The target is ferrous iron transport protein A from Oscillospiraceae.

Target sequence: MSLISLNTLAVGEKAYVSKLGFGAKDRRRMQDIGLIDGTRVECLGKAISGDPAAYLIRGAVIALRSEDAAKIAVSKI

Starting antibody Fv, numbered sequentially along each chain: VH: QVQLQESGGGLVQPRGSLKLSCAASGFTFSDYFMNWVRQAPGKGLEWVARIRDKDDDYATYYADSVRDRFTISRDDSQSMLYLQMNNLKTEDTGIYYCVRQIRKGFFDYWGQGTTLTVSS VL: DIQLTQSPSSLAVSAGEKVTMNCKSSQNLNVSGVDVNALAWYRQKPGQSPKLLIYWASTRASGVPDRFTGSGSGTDFTLTISSVQAEDLAVYYCKQWLSGTTFGGGTKLEIK

The two are predicted to dock like this:
Amino acid sequence: MSLISLNTLAVGEKAYVSKLGFGAKDRRRMQDIGLIDGTRVECLGKAISGDPAAYLIRGAVIALRSEDAAKIAVSKI
Amino acid sequence: QVQLQESGGGLVQPRGSLKLSCAASGFTFSDYFMNWVRQAPGKGLEWVARIRDKDDDYATYYADSVRDRFTISRDDSQSMLYLQMNNLKTEDTGIYYCVRQIRKGFFDYWGQGTTLTVSS
Amino acid sequence: DIQLTQSPSSLAVSAGEKVTMNCKSSQNLNVSGVDVNALAWYRQKPGQSPKLLIYWASTRASGVPDRFTGSGSGTDFTLTISSVQAEDLAVYYCKQWLSGTTFGGGTKLEIK
Repeated sequence: MSLISLNTLAVGEKAYVSKLGFGAKDRRRMQDIGLIDGTRVECLGKAISGDPAAYLIRGAVIALRSEDAAKIAVSKI
Repeated sequence: QVQLQESGGGLVQPRGSLKLSCAASGFTFSDYFMNWVRQAPGKGLEWVARIRDKDDDYATYYADSVRDRFTISRDDSQSMLYLQMNNLKTEDTGIYYCVRQIRKGFFDYWGQGTTLTVSS
Repeated sequence: DIQLTQSPSSLAVSAGEKVTMNCKSSQNLNVSGVDVNALAWYRQKPGQSPKLLIYWASTRASGVPDRFTGSGSGTDFTLTISSVQAEDLAVYYCKQWLSGTTFGGGTKLEIK
């Protein structure tokens, strides 16, 4: 539907990972936790401040800071 | 080898109906979003419709120009994509392409197309 | 709706020459924070269906010769063919997928 950054995904919304905007080292770290192209992610909740947010990624609940989530392009479902 | 083969095009009168088919092979059809894209004679490309996969409950999307007249559907067990077209208009004339979409949002494979002519 | 305007509408060059064609978007195609652009280029040879050349504005699809280069960001994008071959006779389309799906009107390339 629309390409957005992951940090703008609302609670309960789902998306597919489209592109990581990290340098090589950080990109590998994100890929190691399951953020690879085509992976389905769901926003499970956000802290009161909106940061960090919890995401369901390949069956694991991963907390990501807004600044990291902002570097992940996703195709919103 | 990925293959997409459209069929079912032809000559139809205005306000008529026609159903296009696309047979897919060489890939796991159920894993992909599928689209129809059309091209009027001597004109550019126009996206028509999209259908998502089972994980997204086969959600469908339509261009405004065809909404409520066209219905996209798929049969994953037969690896088939369909476009039911009703209340056809002369503006619907063109080549209709079956198009595979990867989940990242771009079109990576196109069929050869099937021609629809809407004329009295 | 995001509109894509391609220029020129057509051009003719001799084999071996460099060709540049443009795609301008009515809206910024950059995904904020990620610094990627949702813009692709397709080639349609006479009598054939379109084929993907470039995606993410500058990434060459598999099997596409390196004489094809995509560049640009935001609203202005360019496809460059560094040394045109006879087989490059085609219409070239840009496409966006930031919001919905929209194609440009095409640039027709002829070889003298």

All structures and binding effects described here are computational predictions, not experimental measurements.

## Candidate 1

Methionine replaces heavy-chain Arg103, which rests against target Tyr16, and tyrosine replaces light-chain Ser32, which grazes target Ser5 and Ala70. With these mutations, affinity will probably decrease. No reliable binding geometry emerges, so the cause is unclear, and the starting design remains the template.

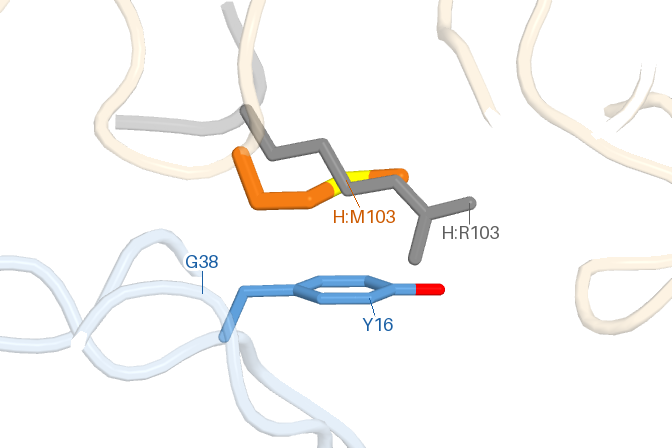
Methionine (orange) in place of heavy-chain Arg103 (gray), with target Tyr16 and Gly38 (blue). These views use one predicted model apiece and draw its polar contacts as dashes; the text counts only contacts that most of the models share.

## Candidate 2

The light chain takes alanine in place of Gly33, which brushes target Ala70 and Lys71, and serine in place of Ala38, which skims target Leu3. Carrying both, the modelled complex appears less stable than the template's. The antibody cannot be placed with confidence, leaving the loss unexplained, and neither mutation is kept.

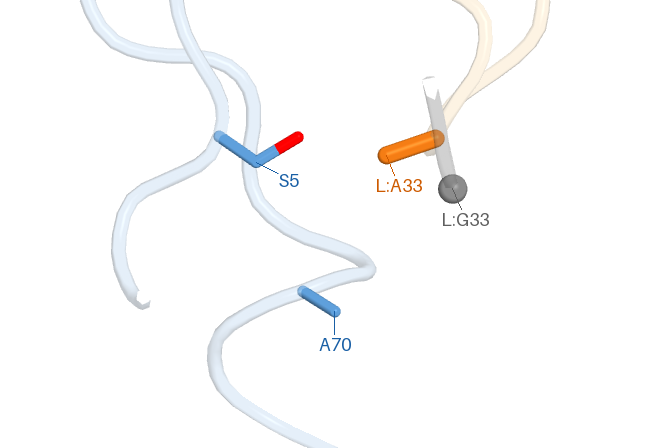
Alanine in place of light-chain Gly33, with target Ser5 and Ala70.

## Candidate 3

The heavy chain takes leucine in place of Phe33, which lies against target Tyr16, and phenylalanine in place of Asp56, which hydrogen-bonds to that tyrosine, touches target Ile77 and forms a salt bridge with target Arg40. Set against the template, this variant shows superior predicted binding and succeeds it.

Heavy-chain Phe56 covers target Lys14, Ala15, Tyr16 and Ile77, while heavy-chain Leu33 makes only faint contact. Heavy-chain Lys104 gains backbone hydrogen bonds to target Ser18 and Ser75. Burying nonpolar surface plausibly outweighs the lost salt bridge, although neither mutation is tested alone.

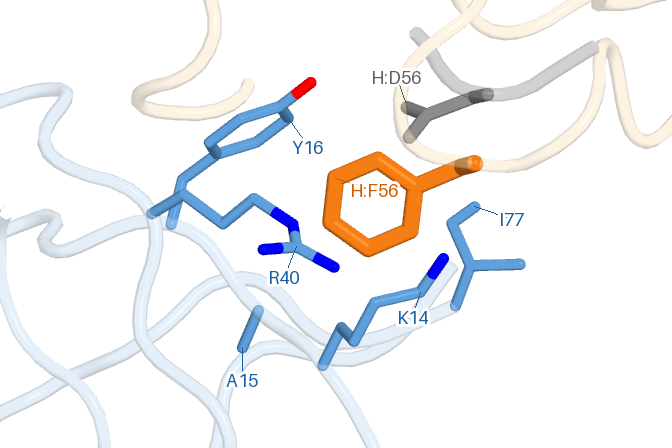
Phenylalanine in place of heavy-chain Asp56, with target Lys14, Ala15, Tyr16, Arg40 and Ile77.

## Candidate 4

Serine replaces heavy-chain Asp55, which lightly touches target Lys14, Tyr16 and Arg40, and leucine replaces heavy-chain Asp57, which has no consistent target contact. This binder is predicted to engage the target less tightly than the template does, and is dropped. The serine hydrogen-bonds to target Tyr16, the leucine finds no partner, and heavy-chain Lys104 loses its bond to target Ser75. Removing negative charge near the target's lysine and arginine may be costly.

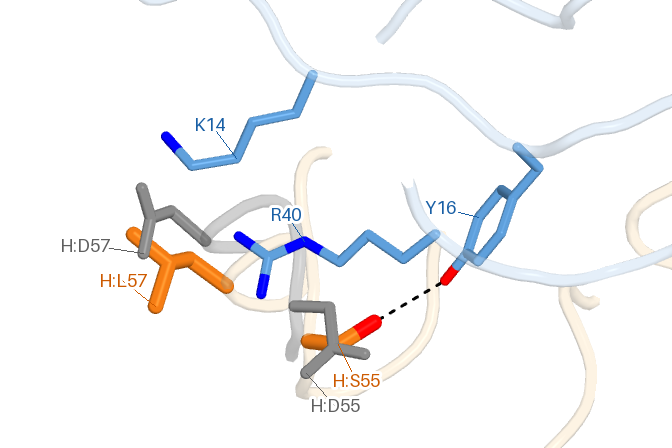
Serine and leucine in place of heavy-chain Asp55 and Asp57, with target Lys14, Tyr16 and Arg40.

## Candidate 5

Valine replaces heavy-chain Gln101, which grazes target Met1, and tyrosine replaces light-chain Val34, which sits against target Lys71, Ile72 and Ala73. With this pair, affinity will probably fall sharply, so the template stands. No dependable bound structure is obtained. The tyrosine may be too bulky for the site, but the heavy-chain mutation could also be responsible.

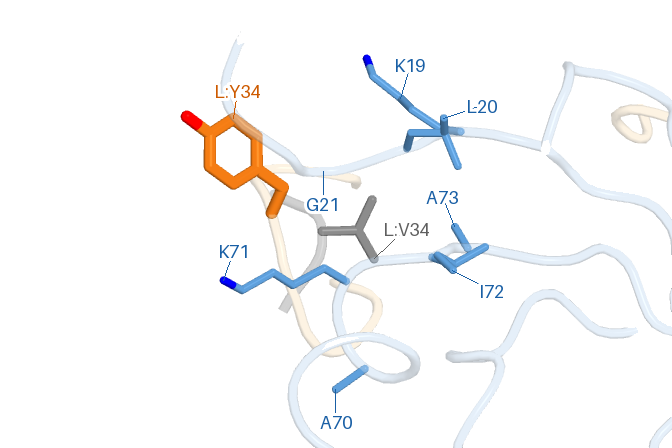
Tyrosine in place of light-chain Val34, with target Lys19 to Gly21 and Ala70 to Ala73.

## Candidate 6

Aspartate returns in place of heavy-chain Phe56, which covers target Lys14 to Tyr16 and Ile77, and isoleucine replaces light-chain Val36, which contacts target Lys19. Carrying these mutations, the computed complex appears less stable, and the template is retained. The isoleucine keeps the valine's contact. The aspartate restores its bonds to target Tyr16 and Arg40 but leaves target Lys14 and Ala15 uncovered, again suggesting that nonpolar packing is worth more here.

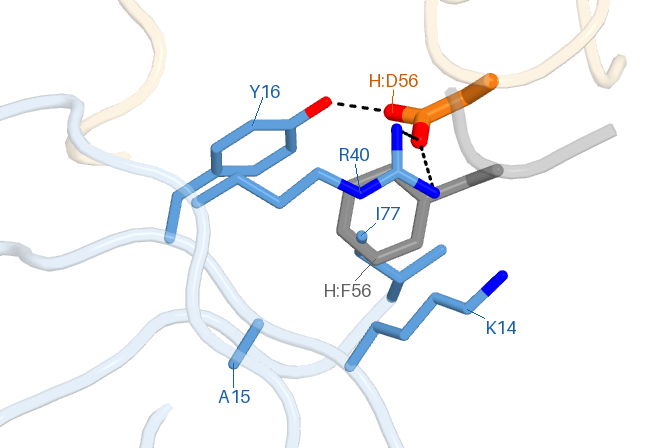
Aspartate in place of heavy-chain Phe56, with target Lys14, Ala15, Tyr16, Arg40 and Ile77.

## Candidate 7

The light chain takes leucine in place of Val34, which lies along target Lys71 to Ala73, and valine in place of Ser99, which skims target Met1. The variant's predicted binding is inferior to the template's, and it is set aside. The new valine still only skims, while the leucine loses target Ile72, perhaps because a longer side chain fits poorly.

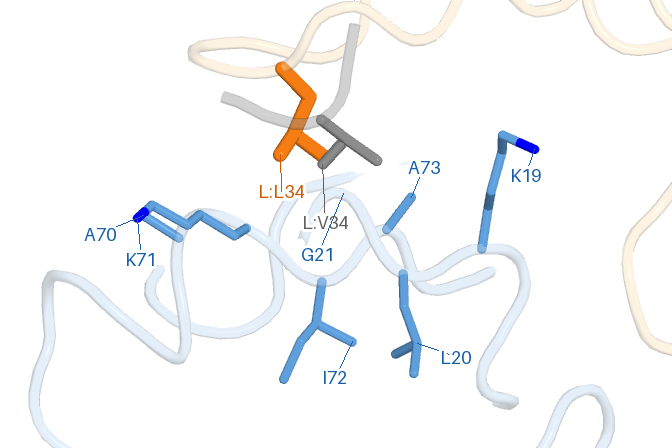
Leucine in place of light-chain Val34, with target Lys19 and Ala70 to Ala73.

## Candidate 8

The heavy chain takes phenylalanine in place of Arg50, which contacts target Met1, and serine in place of Lys104, which forms a salt bridge with target Asp37 and backbone hydrogen bonds to target Ser18 and Ser75. The binder bearing both is predicted to engage the target more tightly and becomes the template.

The phenylalanine brushes target Met1 and Ile77, and the serine rests on target Ser18 without the lysine's bonds. These contacts do not account for the gain, though shedding positive charge may help against a lysine-rich face.

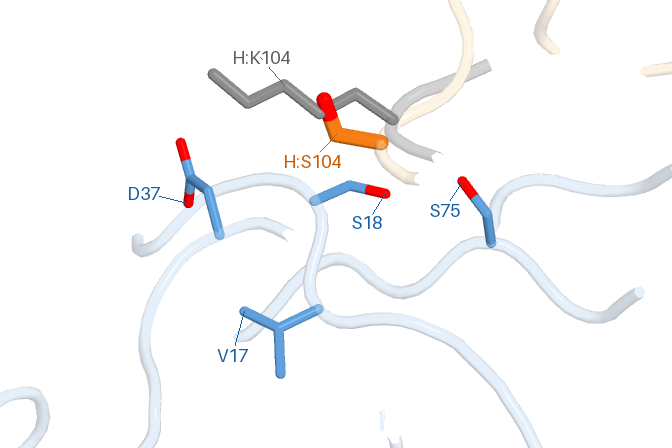
Serine in place of heavy-chain Lys104, with target Val17, Ser18, Asp37 and Ser75.

## Candidate 9

Serine replaces heavy-chain Arg103, which lies against target Tyr16 and Gly38, and histidine replaces light-chain Leu98, which contacts target Leu3 through packing and a backbone hydrogen bond. With these mutations, affinity will probably decrease, and neither is adopted.

The serine still touches target Tyr16 and hydrogen-bonds to the backbone of target Gly38, while the histidine keeps only the backbone bond. Heavy-chain Ser104 and light-chain Trp56 both lose target Ser18, and heavy-chain Asp53 loses its bond to target Tyr16. A generally looser interface is the likely cause.

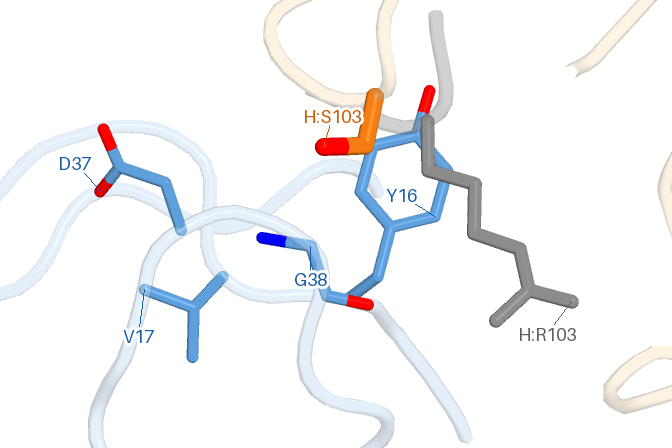
Serine in place of heavy-chain Arg103, with target Tyr16, Val17, Asp37 and Gly38.

## Candidate 10

Methionine replaces heavy-chain Leu33, now resting on target Tyr16, and alanine replaces light-chain Val34, which contacts target Lys71 to Ala73. Carrying both, the modelled complex appears about as stable as the template's, and the template stays. The methionine contacts target Met1 instead. The alanine gives up target Ile72 but forms a backbone hydrogen bond with target Ala70, which may compensate.

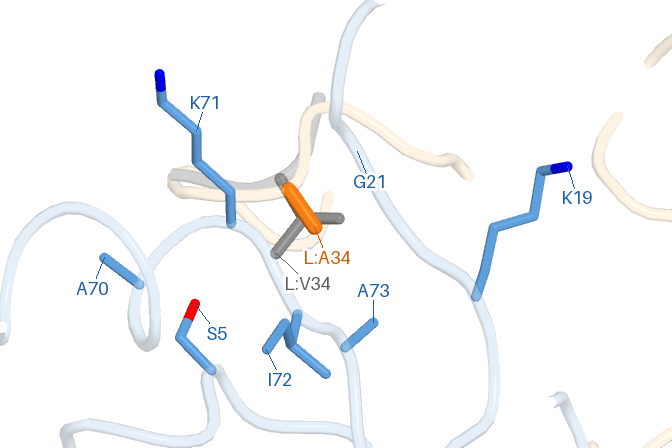
Alanine in place of light-chain Val34, with target Ser5, Lys19 and Ala70 to Ala73.

## Candidate 11

Leucine replaces heavy-chain Phe56, which spans target Lys14 to Tyr16 and Ile77, and arginine replaces light-chain Leu98, which packs and pairs backbones with target Leu3. Set against the template, this variant is essentially indistinguishable in predicted binding and is not carried forward. The leucine retains only target Lys14 and Tyr16. The arginine preserves both interactions with target Leu3 and adds a hydrogen bond to its backbone, so loss and gain may cancel.

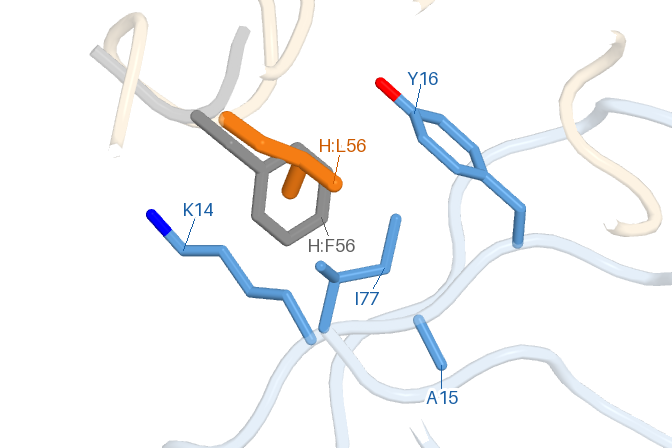
Leucine in place of heavy-chain Phe56, with target Lys14, Ala15, Tyr16 and Ile77.

## Candidate 12

The heavy chain takes tryptophan in place of Phe56, on the same target patch, and tyrosine in place of Arg103, which contacts target Tyr16 and Gly38. This binder is expected to engage the target less tightly than the template does, and is discarded. Both new rings touch the same residues as their predecessors, so the contacts offer no explanation.

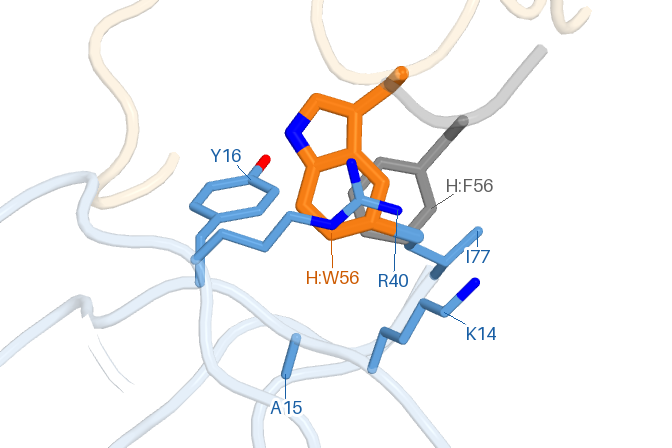
Tryptophan in place of heavy-chain Phe56, with target Lys14, Ala15, Tyr16, Arg40 and Ile77.

## Candidate 13

Alanine replaces heavy-chain Arg52, which leans on target Ile77, and proline replaces light-chain Ser32, which grazes target Ser5 and Ala70. With these mutations, affinity will probably increase, and both enter the template.

Neither new residue makes more than slight contact. However, heavy-chain Asp53 now packs against target Tyr16, and heavy-chain Asp55 hydrogen-bonds to target Lys14 and Tyr16. Removing the arginine may let this heavy-chain loop settle closer, while the proline may stiffen its light-chain loop.

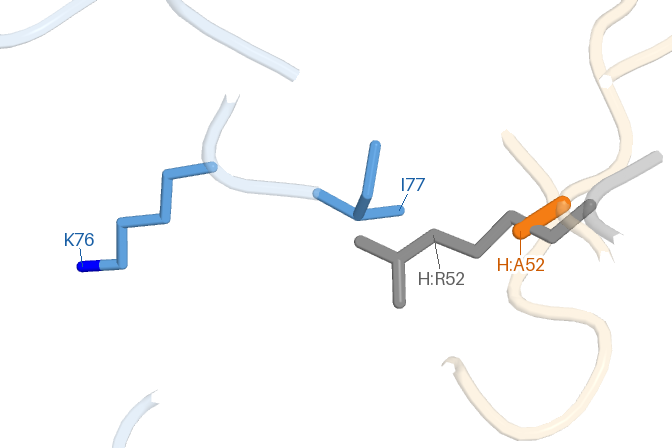
Alanine in place of heavy-chain Arg52, with target Lys76 and Ile77.

## Candidate 14

Isoleucine replaces heavy-chain Leu33, which now brushes target Met1, Tyr16 and Ile77, and glutamate replaces light-chain Leu98, which pairs backbones with target Leu3. Carrying both, the predicted complex appears less stable, so the template is unchanged. The direct contacts persist, but heavy-chain Asp55 loses its hydrogen bond to target Tyr16, which may contribute.

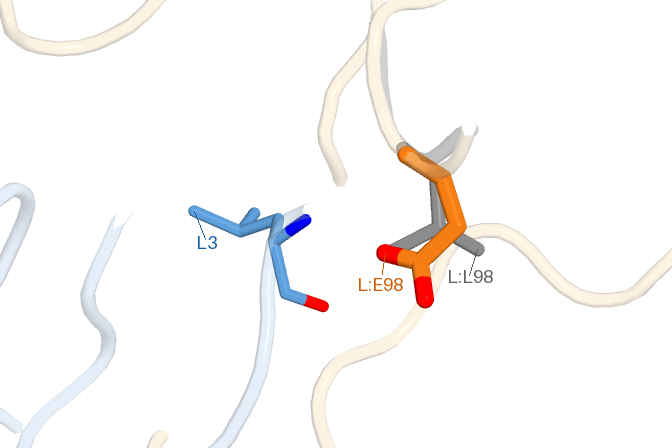
Glutamate in place of light-chain Leu98, with target Leu3.

## Candidate 15

The light chain takes tyrosine in place of Gly33, which skims target Ala70 and Lys71, and methionine in place of Ala38, which grazes target Leu3. The variant's computed binding is far inferior to the template's, and it is rejected. Both larger side chains press on those same residues, but light-chain Val31 and Trp56 lose target Leu3, and heavy-chain Asp55 loses its bond to target Tyr16. The added bulk probably displaces more useful contacts.

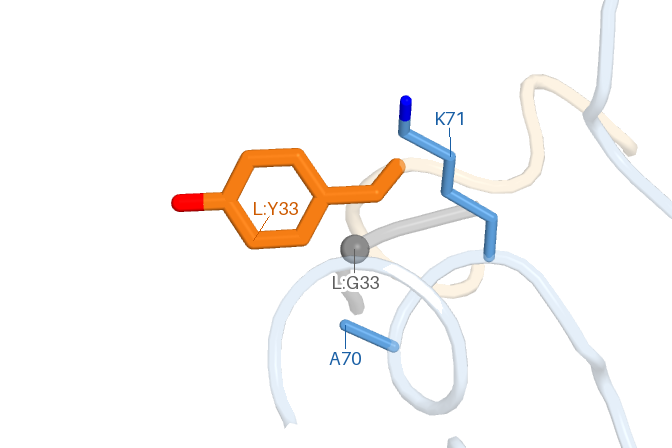
Tyrosine in place of light-chain Gly33, with target Ala70 and Lys71.

## Candidate 16

The heavy chain takes glutamine in place of Leu33, which lightly touches target Met1, Tyr16 and Ile77, and proline in place of Phe50, now packed against target Met1 and Ile77. The binder bearing both is predicted to engage the target less tightly, and the template stands. The glutamine's contacts remain faint, while the proline and heavy-chain Tyr61 both lose target Ile77, suggesting that aromatic cover there matters.

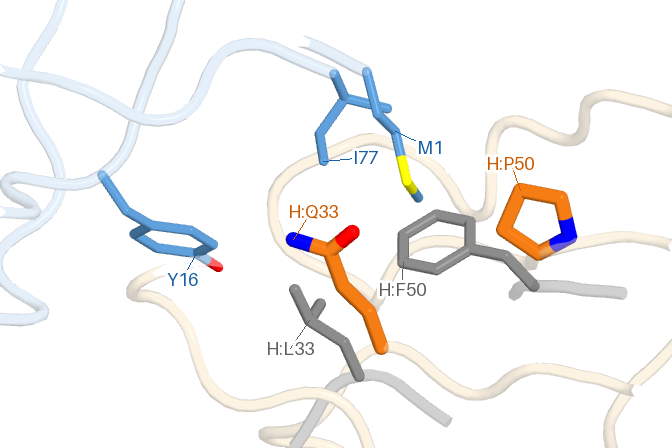
Glutamine and proline in place of heavy-chain Leu33 and Phe50, with target Met1, Tyr16 and Ile77.

## Final design and target preferences

Candidate 13 is the best overall, with a confidently modelled interface and far better predicted binding than the starting design. It carries heavy-chain Leu33, Phe50, Ala52, Phe56 and Ser104, together with light-chain Pro32.

Final sequence: VH: QVQLQESGGGLVQPRGSLKLSCAASGFTFSDYLMNWVRQAPGKGLEWVAFIADKDFDYATYYADSVRDRFTISRDDSQSMLYLQMNNLKTEDTGIYYCVRQIRSGFFDYWGQGTTLTVSS VL: DIQLTQSPSSLAVSAGEKVTMNCKSSQNLNVPGVDVNALAWYRQKPGQSPKLLIYWASTRASGVPDRFTGSGSGTDFTLTISSVQAEDLAVYYCKQWLSGTTFGGGTKLEIK

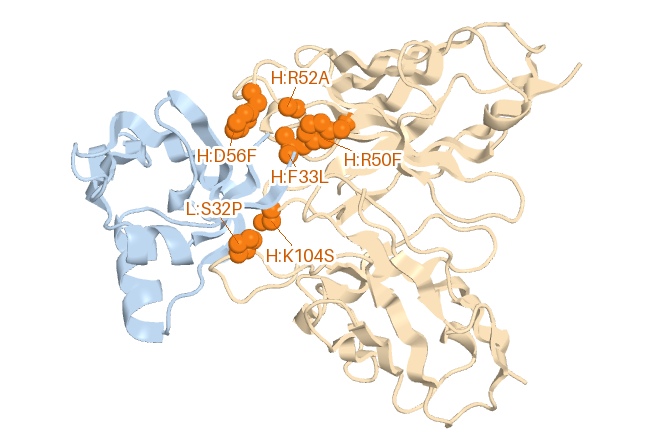
The final complex, with the target pale blue, the binder pale orange and side chains that differ from the start as orange spheres.

Because mutations were paired, individual preferences are inferences. In the heavy chain, the predictions favor phenylalanines at 50 and 56, covering target Met1, Ile77 and Lys14 to Tyr16, with small residues at 52 and 104. They also favor keeping heavy-chain Asp53, Asp55 and Arg103, which hydrogen-bond to target Tyr16.

In the light chain, the predictions favor Val31, Trp56 and Trp97 around target Leu3, Val36 against target Lys19, and backbone pairing from positions 98 and 100 to target Leu3 and Met1. Leucine or arginine suits light-chain position 98, and valine or alanine suits position 34, beside target Lys71 to Ala73. The predictions argue against added bulk at light-chain positions 33, 34 and 38, and against recovering the salt bridge to target Arg40 at the expense of nonpolar packing.